Q: At one edge of this site on bovine StAR-related lipid transfer protein 5 (STARD5) sits the methionine that begins the protein's chain. The binder is an antibody Fv, with each chain numbered sequentially.

Target: MDLATAAQVSEAVAEKMLQYRRDKSGWKICREGNGVSVSWRPSVEFPGNLYKGEGIVNGTPEQVWDCVKPLAGTLRAQWDENVNSFEIIESLTDTLLFSRTTTPSAVMKLISPRDFVDLILVRTYEDGTISSNAANVEHPSCPPNPAYVRGFNHPCGCFCEPLPGEPNKTSLVTFFQTDLSGYLPQSVVDSFFPRSMAGFYANLEKAVKKFFG

Starting binder: VH: QVQLQESGPGLVRPSQTLSLTCTVSGYSISSGYSWSWVRQPPGRGLEWIGYIYYSGSTTYNPSLKSRVTMLRDTSKNQFSLRLSSVTAADTAVYYCARLEVTFRGTVYFDYWGQGSLVTVSS VL: DIQMTQSPSSLSASVGDRVTITCRASQDISSYLNWYQQKPGKAPKLLIYRASSLQSGVPSRFSGSGSGTDFTFTISSLQPEDIATYYCQQSYSTPYTFGQGTKVEIK

Predicted starting complex, target first:
């Protein structure tokens, strides 16, 4: 996929992410605690849920971004228990790239390892917000691998937002709508994502302190 | 309902410039999508010429890039094609078309004009 | 540029017959391939996108399959209104390119 095509596809992904960020209606809280809120609504993209995580992280926006960014030099795989590996397959620009992410088994091995192939765009905004915008794409260098179940990310990512007057705190809003594929009970899927998202924020807090503190 | 309509001269002399305009109704060309030209020589296949993105940037087929210019007039909701130094090989039905690009990497032409035959002849 | 080669260039079949058209790409394009129908004097109409997905309003007798370099378009039971030329088009990379077309006629 050339730069011209990928730029347009990633623009469509980023526009969806902005729509999710701006839409205040229809969200149901499914998990709340320790300064983190996880909400859901039915996805319009597949027969599953769109999840939103909201939390304040003790760290500067730059520190938090270095821990979560889906770019070269990320710390993400060092601390995120749901990311076994993050590999850049092809970079079109410094902020537009193809990646392969692998996940470990989860839920007492009920969820076997997945891999995800995504097109990723990073945007910056005038207020200092940085967003990641990712969605499933096919890439000839990453055909299905029988060691993994090929998952499917519908538009997902995060908004890493400065808090006015609070330079050492960051608002992190996350969106996930992931088809894990395979034959999984819906109840397992519905409990996994809220728990994993809450755990993500807790582990991120520890990671920021470990790497920058 | 989105509609596209080509307009312009049906006859152009060799070495001159072919000019066509596409008028779009039912959607603002500055609000989304890519706005394309595709041509079809009589009895032959389709050739993509290029598009203008809704933000104004252009991408052209490399085989034609040296001779092609595409512009838009957002106040009239129109986009245009200029093809310079034409020869008989440029005789074709010219279509304007909307290029849909989705976040799933799906790229296709969803709305087409009727087509306008342009003959290059002395 | 990615070359798209269709086979056959034309075919003739009876109403109710199964019709198969193939398209080959000169490089791996994953599943980024579309199929269009063009009736005489008309603009092309999208039937299938991303190799196998049926466009809204298109009859279920039309289908597509394949990935990588080899793709197949099928009409399960040919109808009189299906007389047209069919084109594949790769959407993997610019310039977006079309096959040379397959003309389908009724015997």
């Amino acid at each position: 996929m050339d730069l011209a095509t990928a730029a347009q596809v990633s623009e469509a992904v980023a526009e969806k992410m902005l729509q999710y960020r701006r839409d205040k209606s229809g969200w149901k809280i499914c998990r709340e605690g320790n300064g983190v809120s996880v909400s859901w609504r039915p996805s319009v993209e597949f027969p599953g849920n769109l999840y939103k995580g909201e939390g304040i992280v003790n760290g500067t926006p730059e520190q938090v971004w270095d821990c979560v960014k889906p770019l070269a030099g990320t710390l993400r795989a060092q601390w995120d228990e749901n990311v076994n590996s993050f590999e850049i397959i092809e970079s079109l620009t410094d902020t537009l790239l193809f990646s392969r992410t692998t996940t470990p088994s989860a839920v007492m091995k009920l969820i076997s390892p997945r891999d995800f192939v995504d097109l990723i765009l990073v945007r910056t905004y005038e207020d200092g917000t940085i967003s990641s915008n990712a969605a499933n794409v096919e890439h000839p260098s990453c055909p299905p691998n029988p060691a993994y179940v090929r998952g499917f990310n519908h538009p997902c990512g995060c908004f890493c937002e400065p808090l006015p007057g609070e330079p050492n705190k960051t608002s992190l809003v996350t969106f996930f709508q992931t088809d894990l594929s395979g034959y999984l009970p819906q109840s397992v899927v519905d409990s996994f994502f809220p728990r994993s998202m809450a755990g993500f924020y807790a582990n991120l807090e520890k990671a920021v302190k470990k790497f920058f503190g | 309902q989105v509609q596209l309509q080509e307009s312009g001269p049906g006859l152009v002399r060799p070495s001159q410039t072919l000019s066509l305009t596409c008028t779009v109704s039912g959607y603002s060309i500055s609000s989304g999508y890519s706005w394309s030209w595709v041509r079809q020589p009589p009895g032959r296949g389709l050739e993509w010429i290029g598009y203008i993105y809704y933000s104004g940037s252009t991408t052209y087929n490399p085989s034609l890039k040296s001779r092609v210019t595409m512009l838009r007039d957002t106040s009239k909701n129109q986009f245009s094609l200029r093809l310079s130094s034409v020869t008989a090989a440029d005789t074709a039905v010219y279509y304007c078309a909307r290029l849909e690009v989705t976040f799933r990497g799906t790229v296709y032409f969803d709305y087409w004009g009727q087509g306008s035959l342009v003959t290059v002849s002395s | 540029d990615i070359q798209m080669t269709q086979s056959p260039s034309s075919l003739s079949a009876s109403v109710g017959d199964r019709v198969t058209i193939t398209c080959r790409a000169s490089q791996d394009i994953s599943s980024y391939l579309n199929w269009y129908q063009q009736k005489p004097g008309k603009a092309p109409k999208l039937l299938i996108y991303r190799a196998s997905s049926l466009q809204s309003g298109v009859p279920s007798r039309f289908s597509g399959s394949g990935s990588g370099t080899d793709f197949t378009f099928t009409i399960s039971s040919l109808q009189p209104e299906d007389i047209a030329t069919y084109y594949c088009q790769q959407s993997y990379s610019t310039p977006y390119t079309f096959g040379q077309g397959t003309k389908v006629e009724i015997k």

How do they meet?

A: All the complexes here are modeled, so both structures and binding outcomes are predictions, not measurements. Binder residues carry a VH or VL label; unlabelled residues are the target's. The VL loops hold Met1, Asp2, Thr5, Glu138 and Pro140. The VH loops follow the helix from Gln8 to Lys16 and reach Glu45 and Pro155.

Q: The first trial changes CDR-H3 with VH Phe103Leu, VH Arg104Tyr and VH Gly105Ala. What happens?

A: This is a better predicted binder and becomes the current lead. VH Leu103 keeps the phenylalanine's contacts with Ala12, Val13, Lys16 and Pro155, but not Glu45. VH Tyr104 gives up the arginine's salt bridge to Glu45, lies against Ala135, Phe152, His154 and Pro155, and hydrogen-bonds to His154. VH Ala105 rests on Val9. An aromatic ring plausibly suits that largely nonpolar patch, though no mutation is isolated.

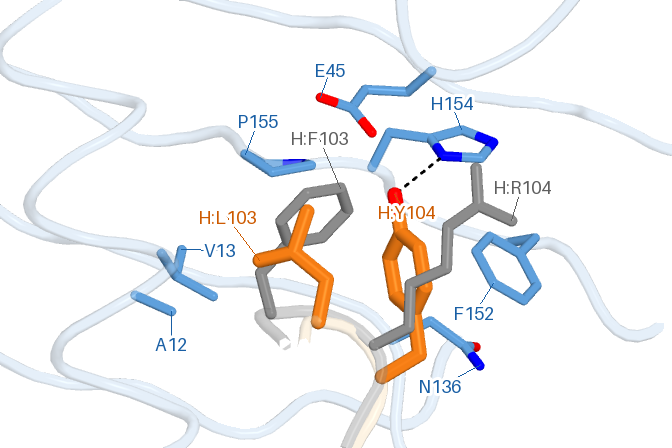
VH Phe103Leu and VH Arg104Tyr near Val13, Glu45 and His154, with old side chains gray, new ones orange and target residues blue. Here and below, any dashes link polar atoms that lie close in one sampled model; the text goes by what most predictions agree on, which may be fewer bonds.

Q: What about VH Leu103His, VH Tyr104Glu and, in CDR-L3, VL Thr94Asn?

A: Predicted affinity is far lower. No reliable pose emerges, so the new contacts are unknown. Polar or charged groups may fit poorly where the leucine and tyrosine sit, and the hydrogen bonds from VL Thr94 to Asp2 are also at risk.

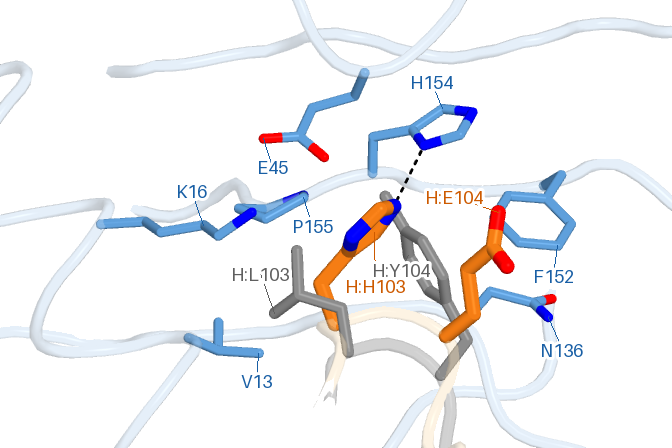
VH Leu103His and VH Tyr104Glu, shown with Val13, Phe152 and His154.

Q: And VH Tyr51Asn, in CDR-H2, with VH Tyr104His and VH Ala105Trp?

A: That design is predicted to bind more weakly. VH Asn51 loses the hydrogen bond to Gln8, and VH His104 leaves the tyrosine's patch. VH Trp105 reaches Val13, Glu45, Ala135, Phe152 and Pro155, while VH Leu103 loses Ala12, Val13 and Pro155. The bulky indole may displace its neighbors.

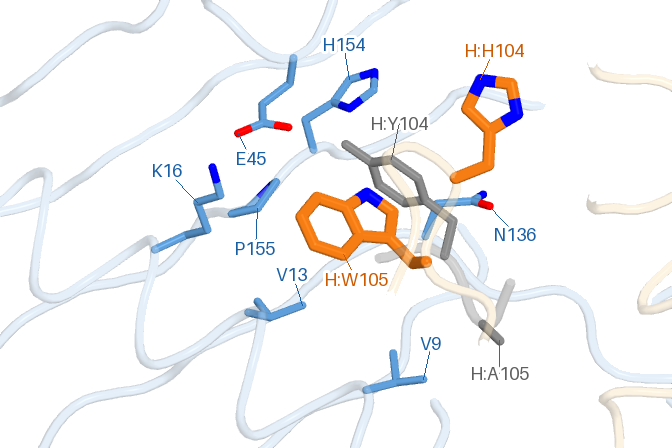
VH Ala105Trp and VH Tyr104His with Val13, Glu45, His154 and Pro155.

Q: How do VH Thr102Lys, VH Ala105Gly and VL Tyr92Trp fare?

A: Predicted affinity is higher, and all three carry forward. In CDR-L3, VL Trp92 retains Met1 and Pro140, and its larger ring adds Phe98 and His139. VH Lys102, like the threonine, only grazes Val9, and VH Gly105 makes just light contacts. VH Tyr51 switches its hydrogen bond from Gln8 to Asp2 and meets Ala4. The broader packing may help, but the contributions cannot be separated.

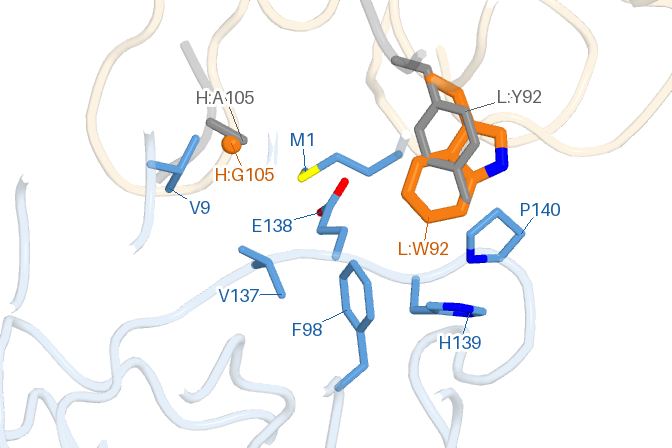
VL Tyr92Trp and VH Ala105Gly with Met1, Val9, Phe98 and His139.

Q: What follows from VH Lys102Thr, VL Ser31Asn and VL Trp92Tyr?

A: A poorer predicted binder. In CDR-L1, VL Asn31 touches Glu138 but lacks the serine's hydrogen bonds to it, suggesting that a small hydroxyl fits this carboxylate better. VL Tyr92 also gives up Phe98 and His139, while VH Thr102 stays peripheral.

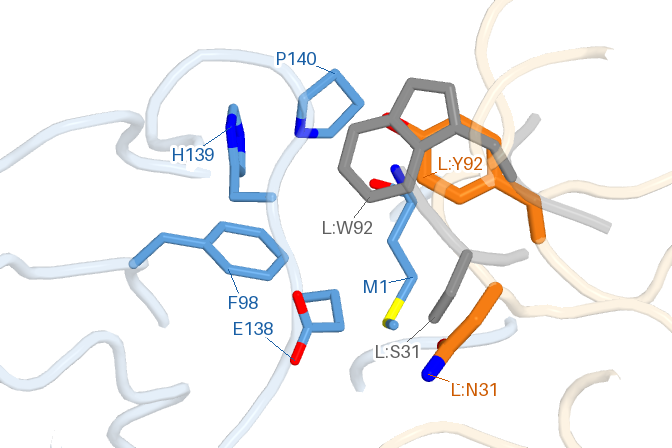
VL Trp92Tyr and VL Ser31Asn with Met1, Glu138 and Pro140.

Q: What does VH Leu103Tyr do alongside VL Ser91Thr?

A: Predicted affinity is about the same, so the current lead stays. VH Tyr103 keeps the leucine's helix contacts, reaches Pro155 and hydrogen-bonds to Glu45. VL Thr91 newly brushes Thr5. VH position 103 seems to tolerate a ring, with no evident net gain from the added contacts.

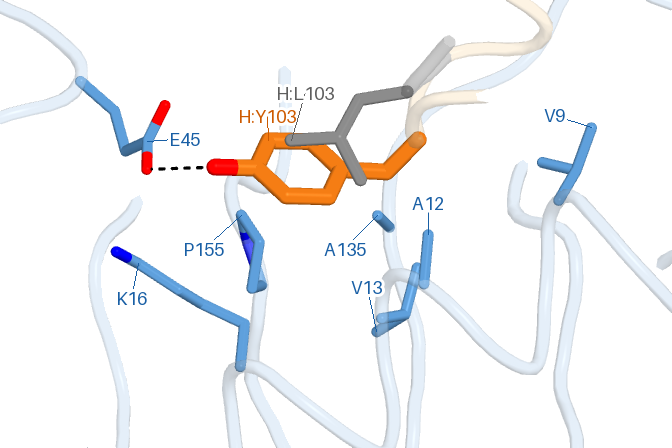
VH Leu103Tyr with Ala12, Val13, Lys16 and Glu45.

Q: And VH Ser34Thr alone, in CDR-H1?

A: It leaves predicted affinity essentially unchanged and is not kept. Either side chain only skims Gln8. Elsewhere, the packing against Ala4 and the hydrogen bond from VH Tyr54 to Glu11 disappear, apparently at little cost.

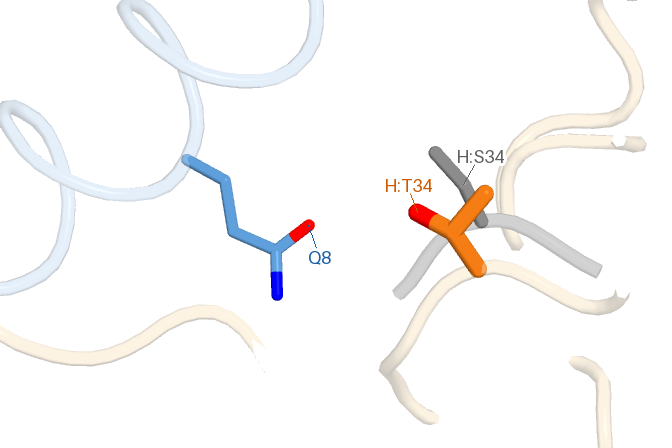
VH Ser34Thr beside Gln8.

Q: Suppose the mutations are VH Ser55Arg, VH Lys102Thr and VL Gln55Glu?

A: The design is predicted to bind slightly more weakly. In CDR-H2, VH Arg55 just reaches Glu11, which the serine does not. VH Thr102 still grazes Val9, and VL position 55, in CDR-L2, has no lasting contact either way. These contacts don't explain the dip.

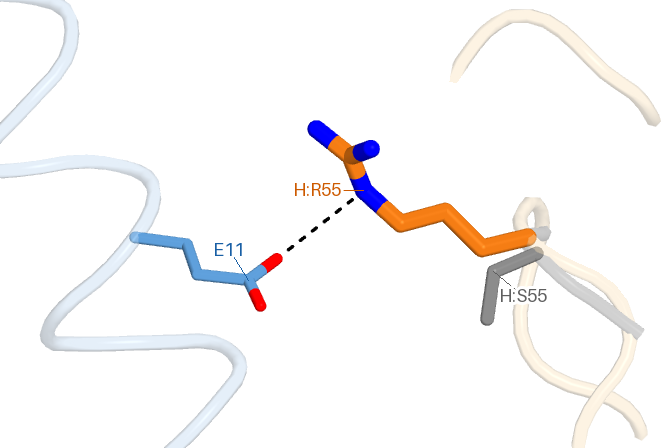
VH Ser55Arg near Glu11, with the old binder laid onto the new pose.

Q: What if VH Ser55Arg and VL Gln55Glu come with VH Tyr54His and VH Glu100Gln?

A: This is a slightly better predicted binder, and all four enter the current lead. VH His54 loses the tyrosine's hydrogen bond to Glu11 and brushes Gln8, while VH Arg55 lightly meets Glu11. Neither VH Gln100, in CDR-H3, nor VL Glu55 engages the target. A more positive VH might suit this acidic site, but the contacts offer no clear cause.

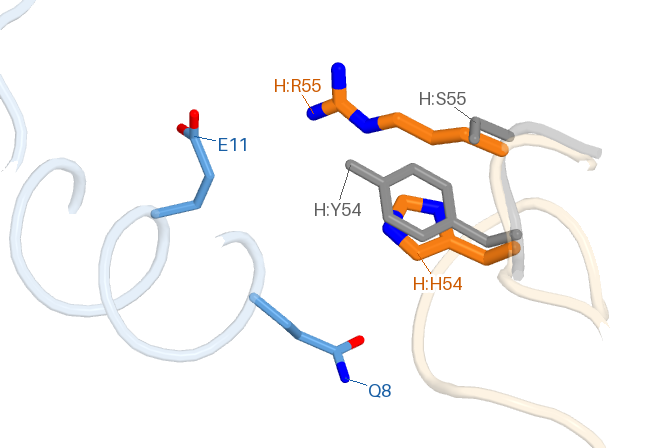
VH Tyr54His and VH Ser55Arg with Gln8 and Glu11.

Q: How does reverting with VH Arg55Ser and VH Lys102Thr compare?

A: Predicted affinity hardly moves, and the current lead stands. VH Ser55 drops the faint Glu11 contact, and VH Thr102 skims Ala12 as well as Val9. VH Tyr51 returns from Asp2 to Gln8. Neither positive charge looks essential here.

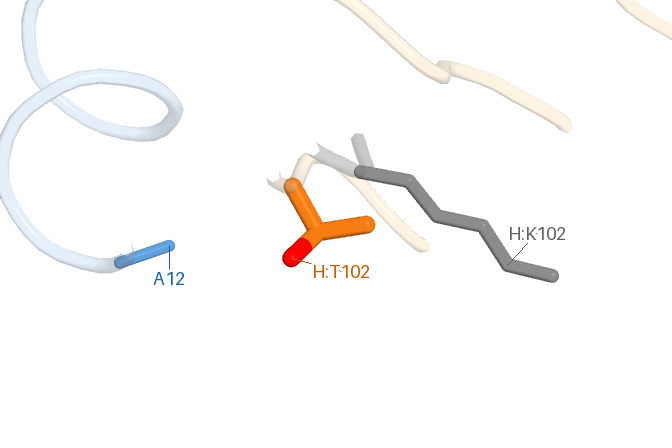
VH Lys102Thr beside Ala12.

Q: And VH His54Tyr, VH Gln100Glu and VL Trp92Tyr?

A: Together they lower predicted affinity. VH Tyr54 loses the histidine's light touch on Gln8 without regaining Glu11, and VH Glu100 restores a negative charge with no target partner. VL Tyr92 loses Phe98 and His139. Any of these could contribute.

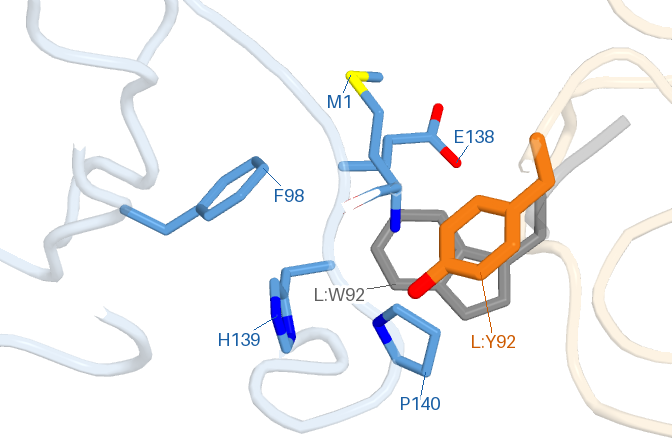
VL Trp92Tyr with Met1, Phe98 and His139.

Q: What about VH His54Tyr and VL Trp92Tyr with VH Lys102Val?

A: This too is a poorer predicted binder. Both tyrosines behave as in the previous trial, and VH Val102 no longer grazes Val9. VH Arg55 also comes near the target's Arg123, where the like charges may repel.

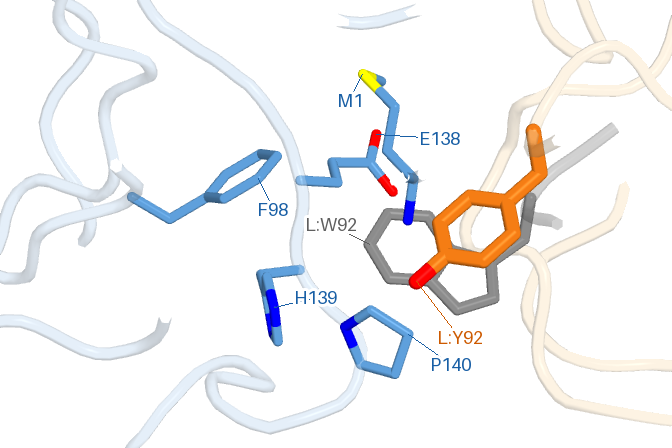
VL Trp92Tyr with Phe98, His139 and Pro140.

Q: And VL Trp92Tyr with VH Arg55Ser and VH Lys102Thr?

A: It is predicted to bind about as tightly as the current lead, which stays. VL Tyr92 again loses Phe98 and His139 but keeps Met1 and Pro140. The two VH mutations alter only marginal contacts and are also neutral without it, so the tryptophan appears dispensable here. That casts suspicion on VH Tyr54 in the previous two trials.

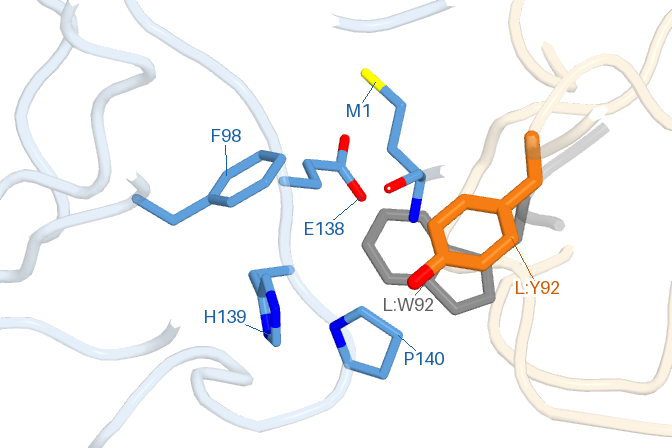
VL Trp92Tyr with Met1, His139 and Pro140.

Q: What comes of VH Gln100Thr, VH Lys102Thr and VL Trp92Tyr?

A: The design is predicted to bind slightly more tightly and becomes the current lead. VL Tyr92 holds Met1 and Pro140 without the tryptophan's wider reach, and VH Thr102 skims Val9 and Ala12. Hydrogen bonds return between VH Tyr51 and Gln8 and between VL Ser93 and Asp2, but they also do in the previous trial. VH Thr100, like the glutamine, has no stable target contact, so any benefit from it is presumably indirect.

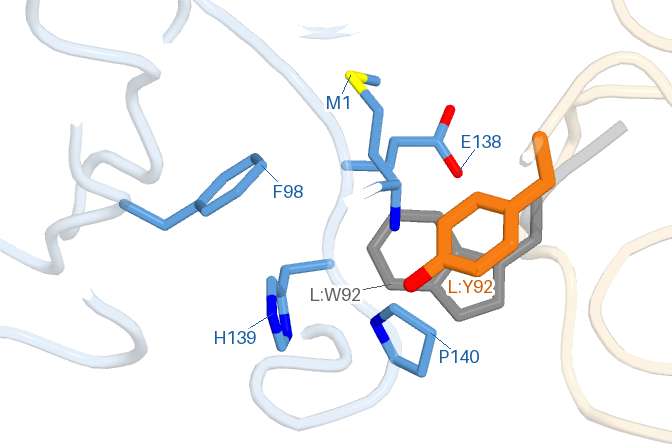
VL Trp92Tyr with Met1, Glu138 and Pro140.

Q: What if VH Thr100Gln and VL Tyr92Trp undo part of that?

A: Predicted affinity is slightly lower. VL Trp92 adds His139 but lacks the tyrosine's hydrogen bond to the Met1 backbone, and VL Tyr32 slips off Met1. VH Gln100 stays out of contact. A looser hold on the methionine may be the cost.

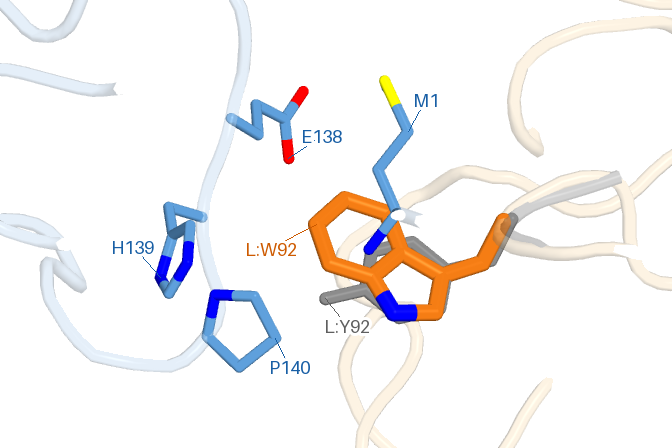
VL Tyr92Trp with Met1, His139 and Pro140.

Q: How about VH Arg55Phe and VH Thr59Ile, both in CDR-H2?

A: They make a slightly poorer predicted binder. In the current lead, VH Arg55 forms a salt bridge with Glu11, which phenylalanine cannot replace. VH Ile59 sits more fully against Ala4 than the threonine does, but that apparently fails to compensate. VL Thr94 also loses its packing against Asp2.

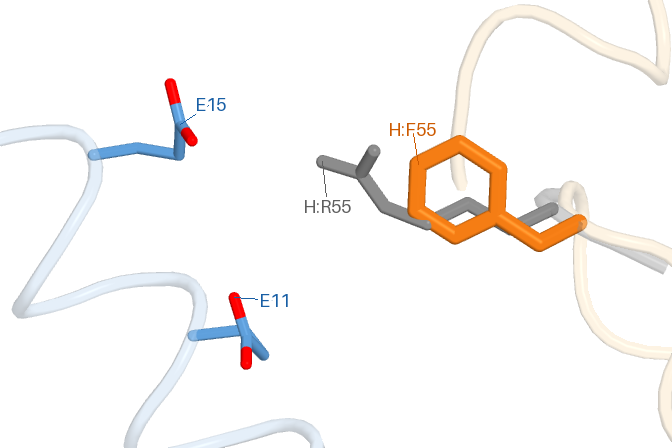
VH Arg55Phe with Glu11 and Glu15.

Q: And VH Ser34Thr, VH His54Tyr and VH Thr100Glu?

A: This variant is predicted to bind slightly more weakly. VH Thr34 keeps the hydrogen bond that the serine now makes to Gln8, and the other two positions lack persistent target contacts before and after. The contacts leave the decline unexplained.

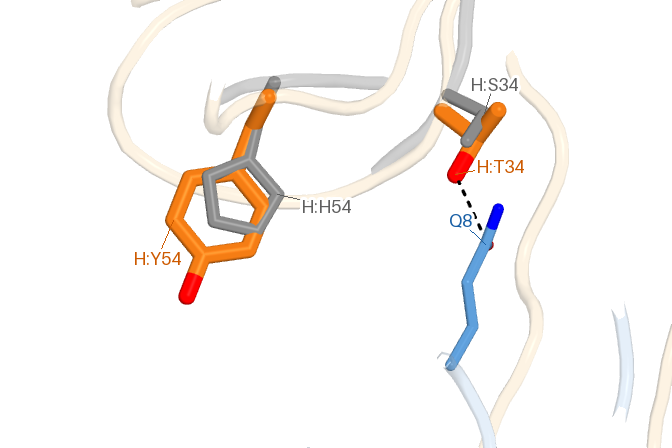
VH Ser34Thr and VH His54Tyr with Gln8.

Q: Which design is best overall?

A: The current lead, from the trial that introduces VH Thr100. It is a far better predicted binder than the start, with a confidently modeled interface. Its net mutations are VH Tyr54His, VH Ser55Arg, VH Glu100Thr, VH Phe103Leu, VH Arg104Tyr and VL Gln55Glu.

Final binder: VH: QVQLQESGPGLVRPSQTLSLTCTVSGYSISSGYSWSWVRQPPGRGLEWIGYIYHRGSTTYNPSLKSRVTMLRDTSKNQFSLRLSSVTAADTAVYYCARLTVTLYGTVYFDYWGQGSLVTVSS VL: DIQMTQSPSSLSASVGDRVTITCRASQDISSYLNWYQQKPGKAPKLLIYRASSLESGVPSRFSGSGSGTDFTFTISSLQPEDIATYYCQQSYSTPYTFGQGTKVEIK

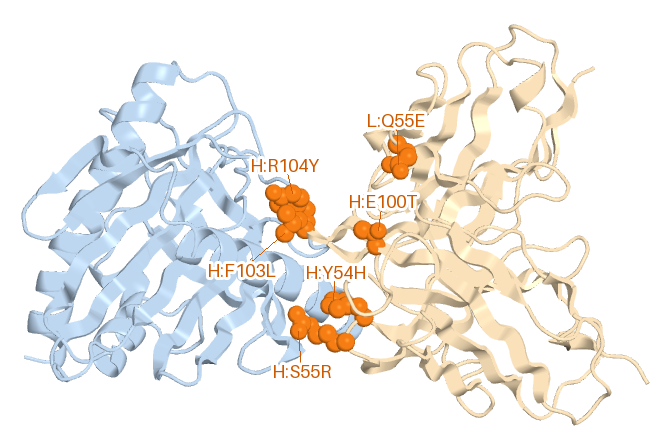
The whole final complex, with the target pale blue, the binder pale orange and side chains that differ from the start as orange spheres.

Q: So what does this target want from a binder?

A: The predictions favor a sizeable hydrophobic side chain at VH 103, leucine or tyrosine, against Ala12, Val13 and Lys16. Beside it, VH Tyr104 covers Phe152 and Pro155 and hydrogen-bonds to His154. Along the helix, the hydroxyls of VH Ser34 and VH Tyr51 meet Gln8, while VH Tyr53 and VH Arg55 engage Glu11.

In VL, they favor small, polar VL Ser31 and positive VL Arg50 at Glu138, an aromatic residue at VL 92 against Met1 and Pro140, and hydrogen bonds from VL Ser93 and VL Thr94 to Asp2.

They lean against histidine at VH 103, glutamate or histidine at VH 104, bulk at VH 105, and asparagine at VH 51, VL 31 or VL 94. Tyrosine at VH 54 and glutamate at VH 100 also look unfavorable, without a clear structural reason. These cautions all come from combined mutations, so each remains an inference.